Mutating a minibinder against an archaeal ArsR-type HTH protein

The starting design was a 91-residue minibinder that laid a strand and a helix against an archaeal HTH arsR-type domain-containing protein.

Target: MESAMREKDISRLLTDEYAERILVATQTEPRSVQEISDRYNIPIAACYRKIHELEEAGFLKVAEIVTTPKGKTMKLYRSLLKSAVLVYEDGTFRVKFDFDYEKDINGKWIELNSSNGS

Starting binder: DEEIEVTEGNVSVTIESRGNTYTLTLRQDGDSPDDAEEVLEEVLRQLENRRKLRIFAPFFEELLQVVRPPPDAPFLVLFVFGLLRFLRRRQ

Binder strand 3 paired with the target's strand through backbone hydrogen bonds from Y22, L24, L26 and Q28 to target Y88, L86, A84 and K82, respectively. Binder helix 3 covered a largely hydrophobic patch including target L14, L23, V24, L86 and F97. All structures and binding changes here were computed, not measured. Each variant was built on and compared with the template, the best design up to that point.

1. As far as predicted binding went, T21->R/V77->I was beneficial. Binder R21 replaced a hydrogen bond to target E89 with a salt bridge and reached target V87, though it sat near the like-charged target R94. I77 still touched target L23 and V24. Either mutation could have been responsible, and both entered the template.

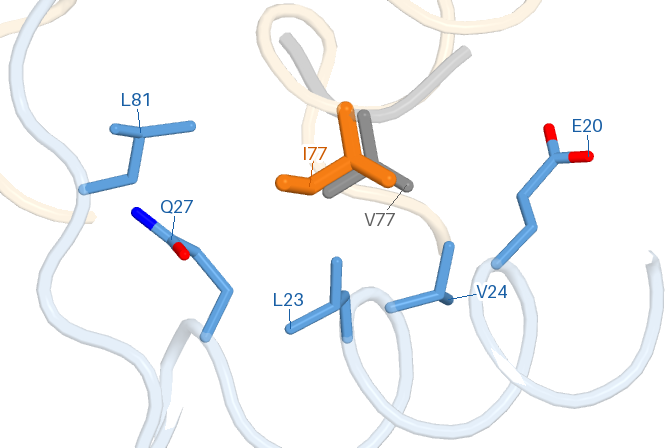
V77->I near target L23 and V24, with the old side chain gray, the new one orange and target residues blue. Dashes in these pictures mark polar contacts in a single prediction; only those that persist from model to model count as bonds in the text.

2. For F81->L/L83->Q, the verdict was weaker predicted binding. Binder F81 had covered target L14, E20 and L23, whereas leucine reached only E20. Q83 stayed against target L86, but a polar amide probably suited that greasy neighbor poorly.

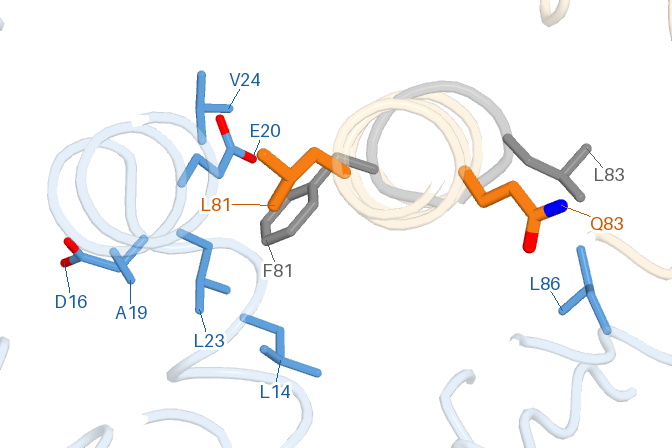
F81->L/L83->Q with target L14, E20, L23 and L86.

3. Under I77->V/L84->M, modelled affinity went down. Binder V77 kept isoleucine's partners and added target Q27, while M84 lost target L86. The backbone bond from binder Q28 to target K82 also disappeared, so the cost may have extended beyond the mutated sites.

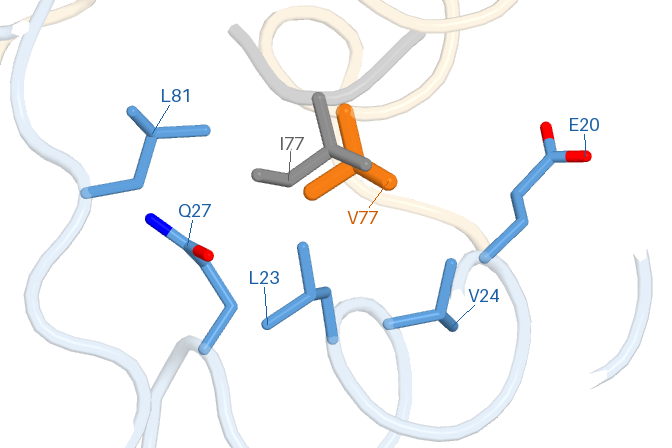
I77->V beside target L23, V24 and Q27.

4. Q28->F/F81->M was predicted to be highly detrimental. At the strand's end, binder F28 bonded to the backbone of target A84 instead of K82, suggesting disturbed pairing. On the helix, M81 fell short of target L23.

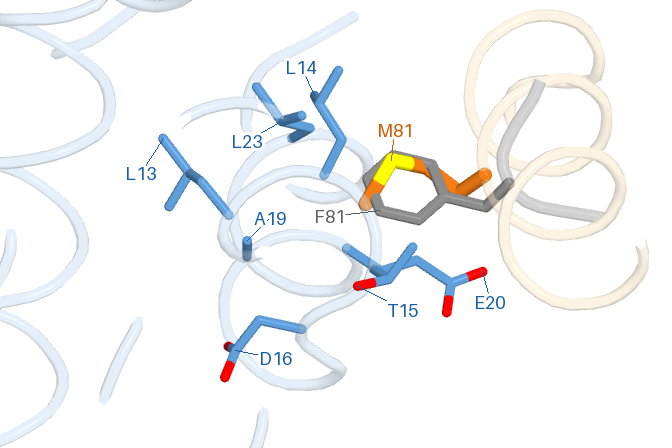
F81->M among target L14, E20 and L23.

5. L76->I gave an improved binder in the prediction and joined the template. Near the start of helix 3, both side chains lay against target L81, K82 and S83. Isoleucine may have fitted more snugly, but the unchanged contacts offered no explanation.

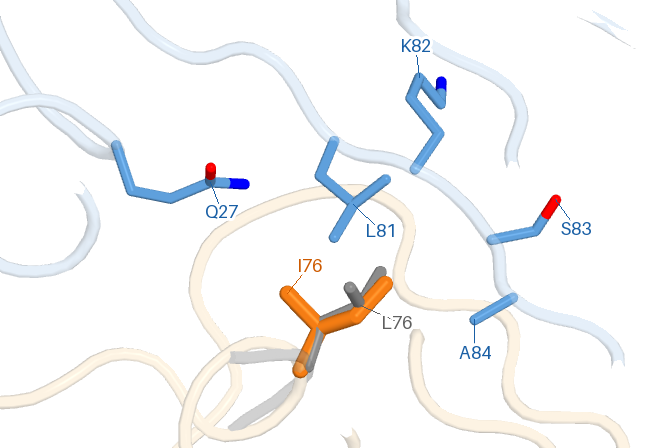
L76->I against target L81, K82 and S83.

6. With I76->M/I77->Q, expected affinity fell sharply. Binder M76 kept the same neighbors, and Q77 even gained a hydrogen bond to target Q27. That may not have repaid the cost of putting a polar group against target L23 and V24. Binder D29 also lost its salt bridge to target K82.

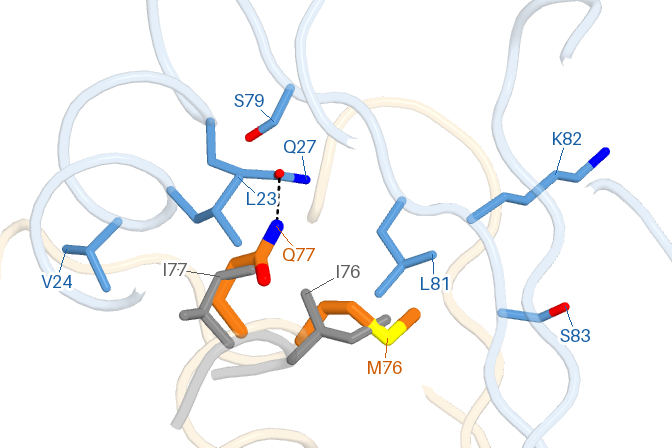
I76->M/I77->Q with target L23, V24, Q27 and L81.

7. In binding terms, V80->S/F81->H was computed to be very damaging. Binder S80 remained beside target F97, but H81 traded phenylalanine's broad packing, from target L14 to L23, for a hydrogen bond to the L14 backbone. The helix face had likely become too polar for this patch.

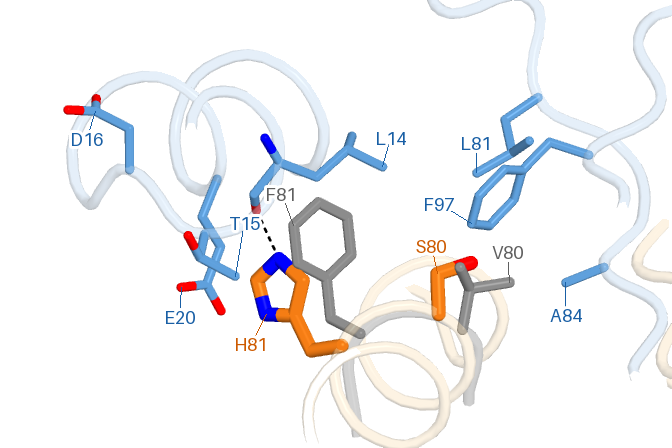
V80->S/F81->H near target L14, E20 and F97.

8. The predicted verdict on Y22->Q/L26->N was a badly impaired binder. Both positions lost their backbone bonds and the pose shifted, with binder E2 and I4 now pairing with target Y88 and L86. Although the original bonds used main-chain atoms, the side chains apparently helped hold strand 3 in place.

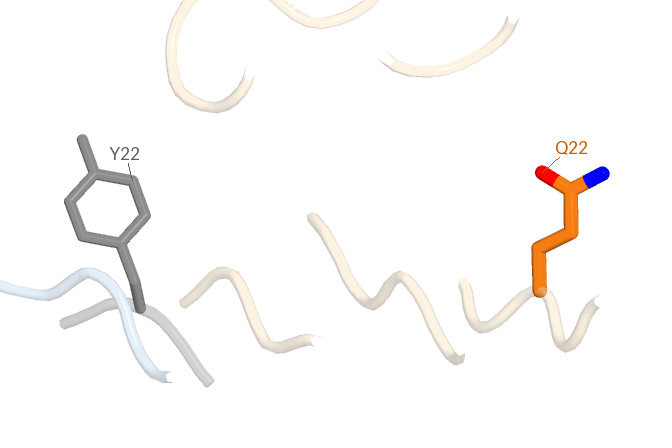
Y22->Q, with the old binder laid onto the new pose and no target residue close enough to draw.

9. Under I55->M, predicted affinity held about steady, and the template was kept. Binder I55, in helix 2, had no lasting target contact, and methionine only grazed target Y88, presumably too little to matter.

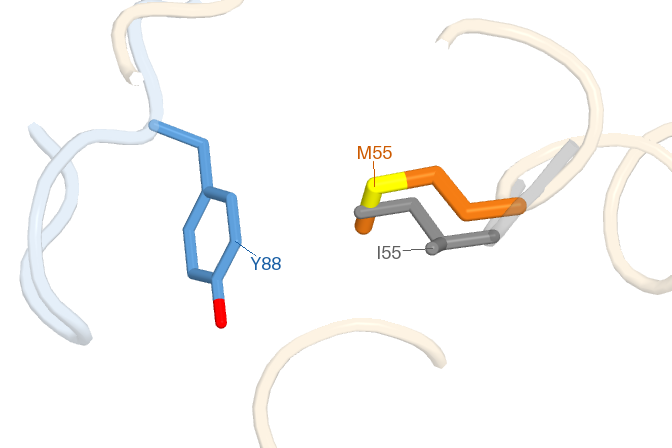
I55->M near target Y88.

10. R21->Y/I76->K was strongly detrimental to predicted binding. No reliable pose emerged, so the new contacts were unknown. Tyrosine could not have kept the salt bridge to target E89, and lysine brought a positive charge to a site bordered by target L81 and K82. Either could have hurt.

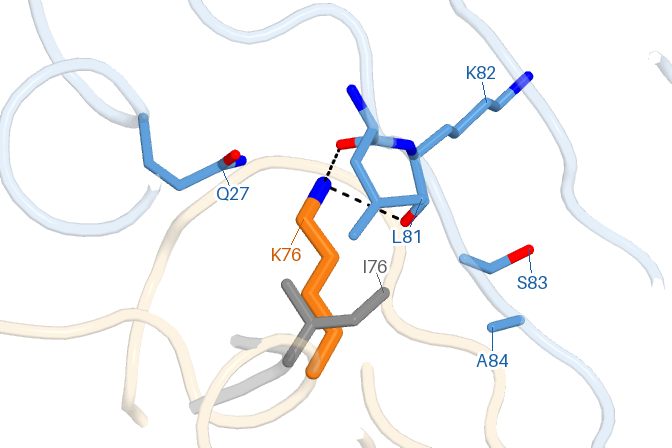
I76->K with target L81, K82 and S83.

11. Y22->R/L83->I came out as a poorer binder in the model. Binder R22 kept its backbone bond and packing with target Y88, and I83 still met target L86. The trouble may have been indirect, since binder L84 lost target L86 and F93, and binder L87 lost target Y88.

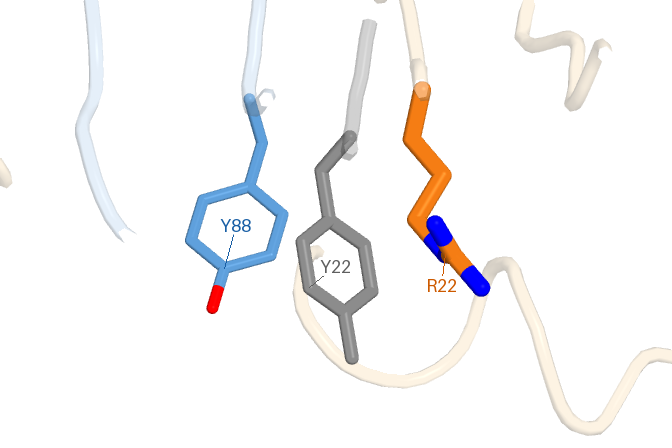
Y22->R beside target Y88.

12. With I76->V, computed affinity dropped. Valine, one carbon shorter, retained target L81 but no longer reached K82 or S83. It shares isoleucine's beta branch, so branching alone seemed insufficient without the length.

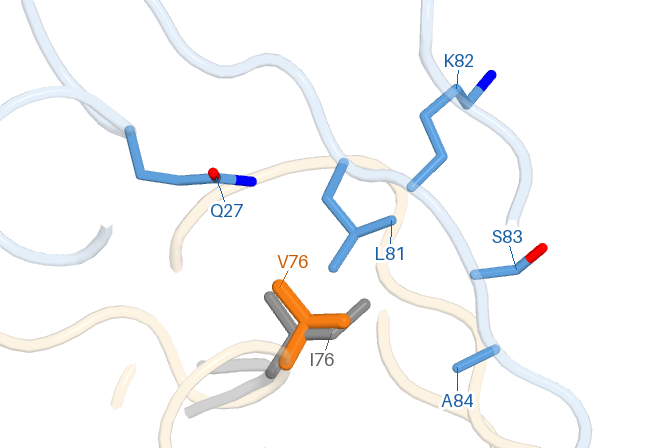
I76->V next to target L81, K82 and S83.

13. F81->M on its own was detrimental to predicted binding. Methionine kept target L14 and E20 but gave up T15, A19 and L23, and binder I77 slipped off target L23 and V24. The broad, rigid ring apparently filled this site and steadied nearby packing better than a flexible chain.

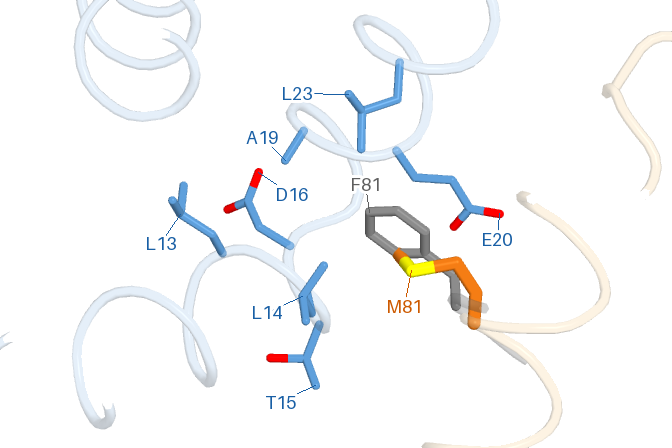
F81->M with target L14, T15, A19, E20 and L23.

14. For D31->N/I76->S, the prediction was a much weaker binder. Binder N31 lost aspartate's contact with target T28, and S76 merely brushed target K82. Binder R21 lost its salt bridge and Q28 its backbone bond, hinting that a small polar residue at 76 left the strand poorly supported.

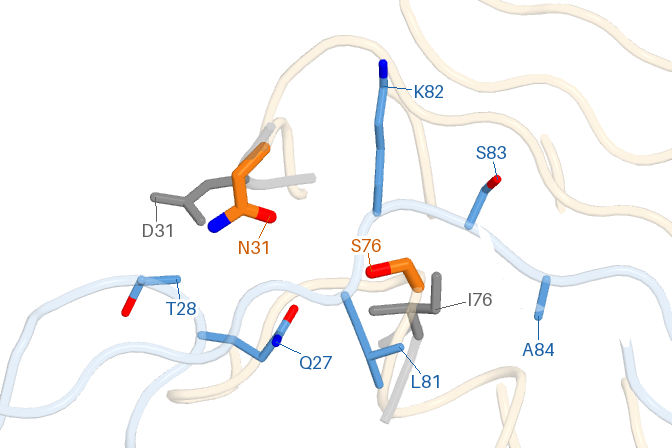
D31->N/I76->S near target T28, L81 and K82.

15. Under L26->K/D72->M, expected affinity plunged. No trustworthy pose was found, leaving the cause uncertain. Binder D72 had only skimmed target V24 and Y40, while L26 sat within the paired strand opposite target A84, making the lysine the likelier suspect.

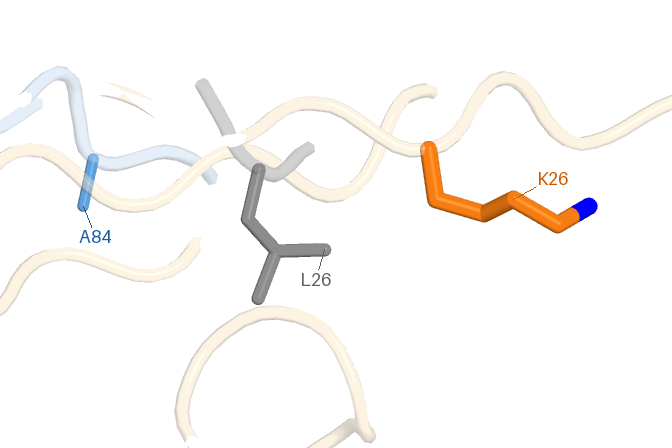
L26->K near target A84, with the variant laid onto the earlier design's pose.

16. N20->V/L26->Y was predicted to harm binding severely. Binder V20 stayed at the fringe, near target Y88, E89 and D90, and Y26 kept the backbone bond to target A84. However, binder L84 lost target L86 and F93, and D29 lost its salt bridge. Tyrosine's bulk may have disturbed the packing.

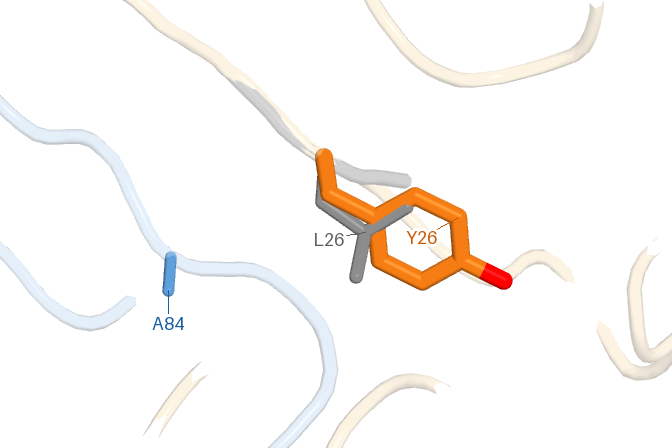
L26->Y opposite target A84.

17. The verdict on D31->P/L84->F was improved predicted binding, and both entered the template. Binder P31 made no steady target contact. F84 kept target L14 and L112 and exchanged L86 and F93 for S11, V95 and F97. The larger ring plausibly filled this hydrophobic pocket better, although a contribution from proline stiffening its loop could not be excluded.

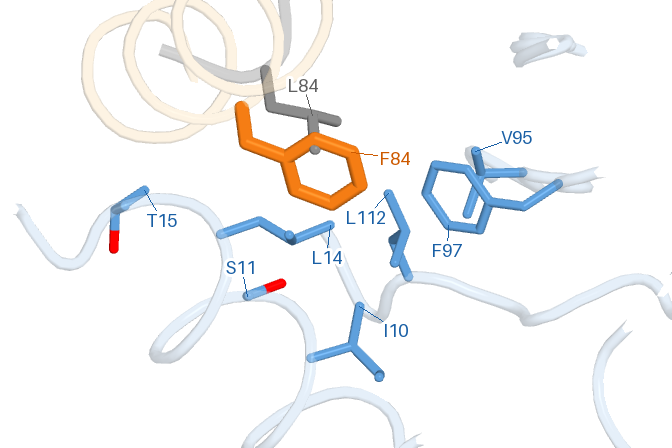
L84->F among target S11, L14, V95, F97 and L112.

18. With P74->Y/F84->S, modelled affinity declined. Binder Y74 left target V24, kept Q27 and picked up T28. S84 touched only target L14, probably leaving much of the pocket empty, and binder R85 and R88 lost their hydrogen bonds to target T15.

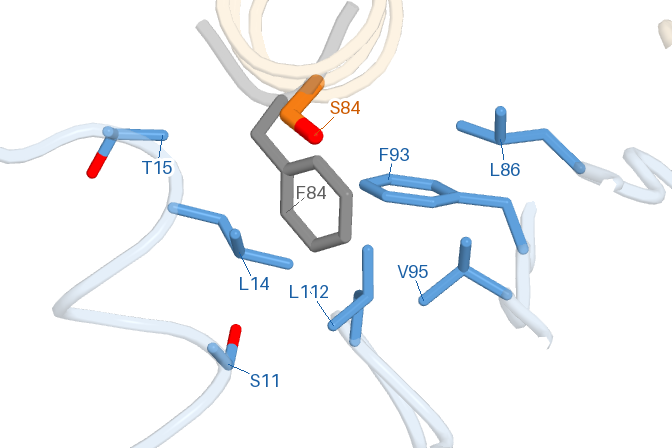
F84->S with target S11, L14, V95 and L112.

The best design overall was variant 17, carrying T21->R/D31->P/L76->I/V77->I/L84->F. Its predicted binding was far better than the starting design's, and its interface was modelled with confidence.

Final binder: DEEIEVTEGNVSVTIESRGNRYTLTLRQDGPSPDDAEEVLEEVLRQLENRRKLRIFAPFFEELLQVVRPPPDAPFIILFVFGLFRFLRRRQ

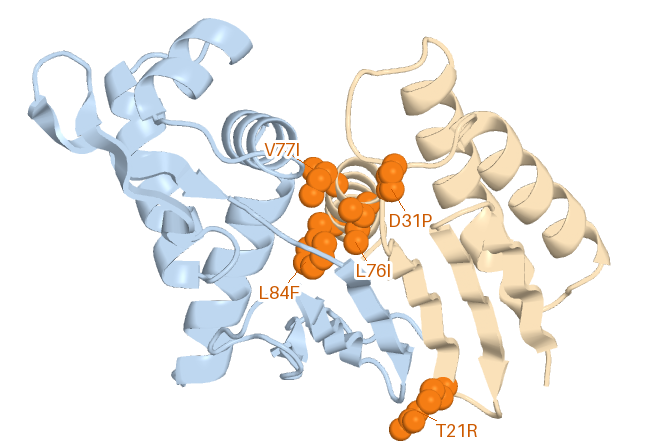
The final complex, with the target pale blue, the binder pale orange and side chains that differ from the start as orange spheres.

For this target, the predictions favored an intact strand pairing from binder Y22 to Q28, with a hydrophobic helix face alongside. On the strand, that meant keeping Y22 and L26, with R21 reaching target E89. On the helix, the preferred set was isoleucine at 76 against target L81 to S83, isoleucine at 77 over target L23 and V24, and phenylalanines at 81 and 84 around target L14. Binder V80, L83 and L87 completed the nonpolar face, while R85 and R88 made polar contacts with target E20 and T15. The evidence was cleanest for I76 and F81, which were tested by single mutations.

The predictions argued against shortening residue 76, removing the ring at 81 or 84, making L26 polar or bulky, and trading hydrophobic coverage for an isolated hydrogen bond, though most of those changes were seen only alongside another mutation.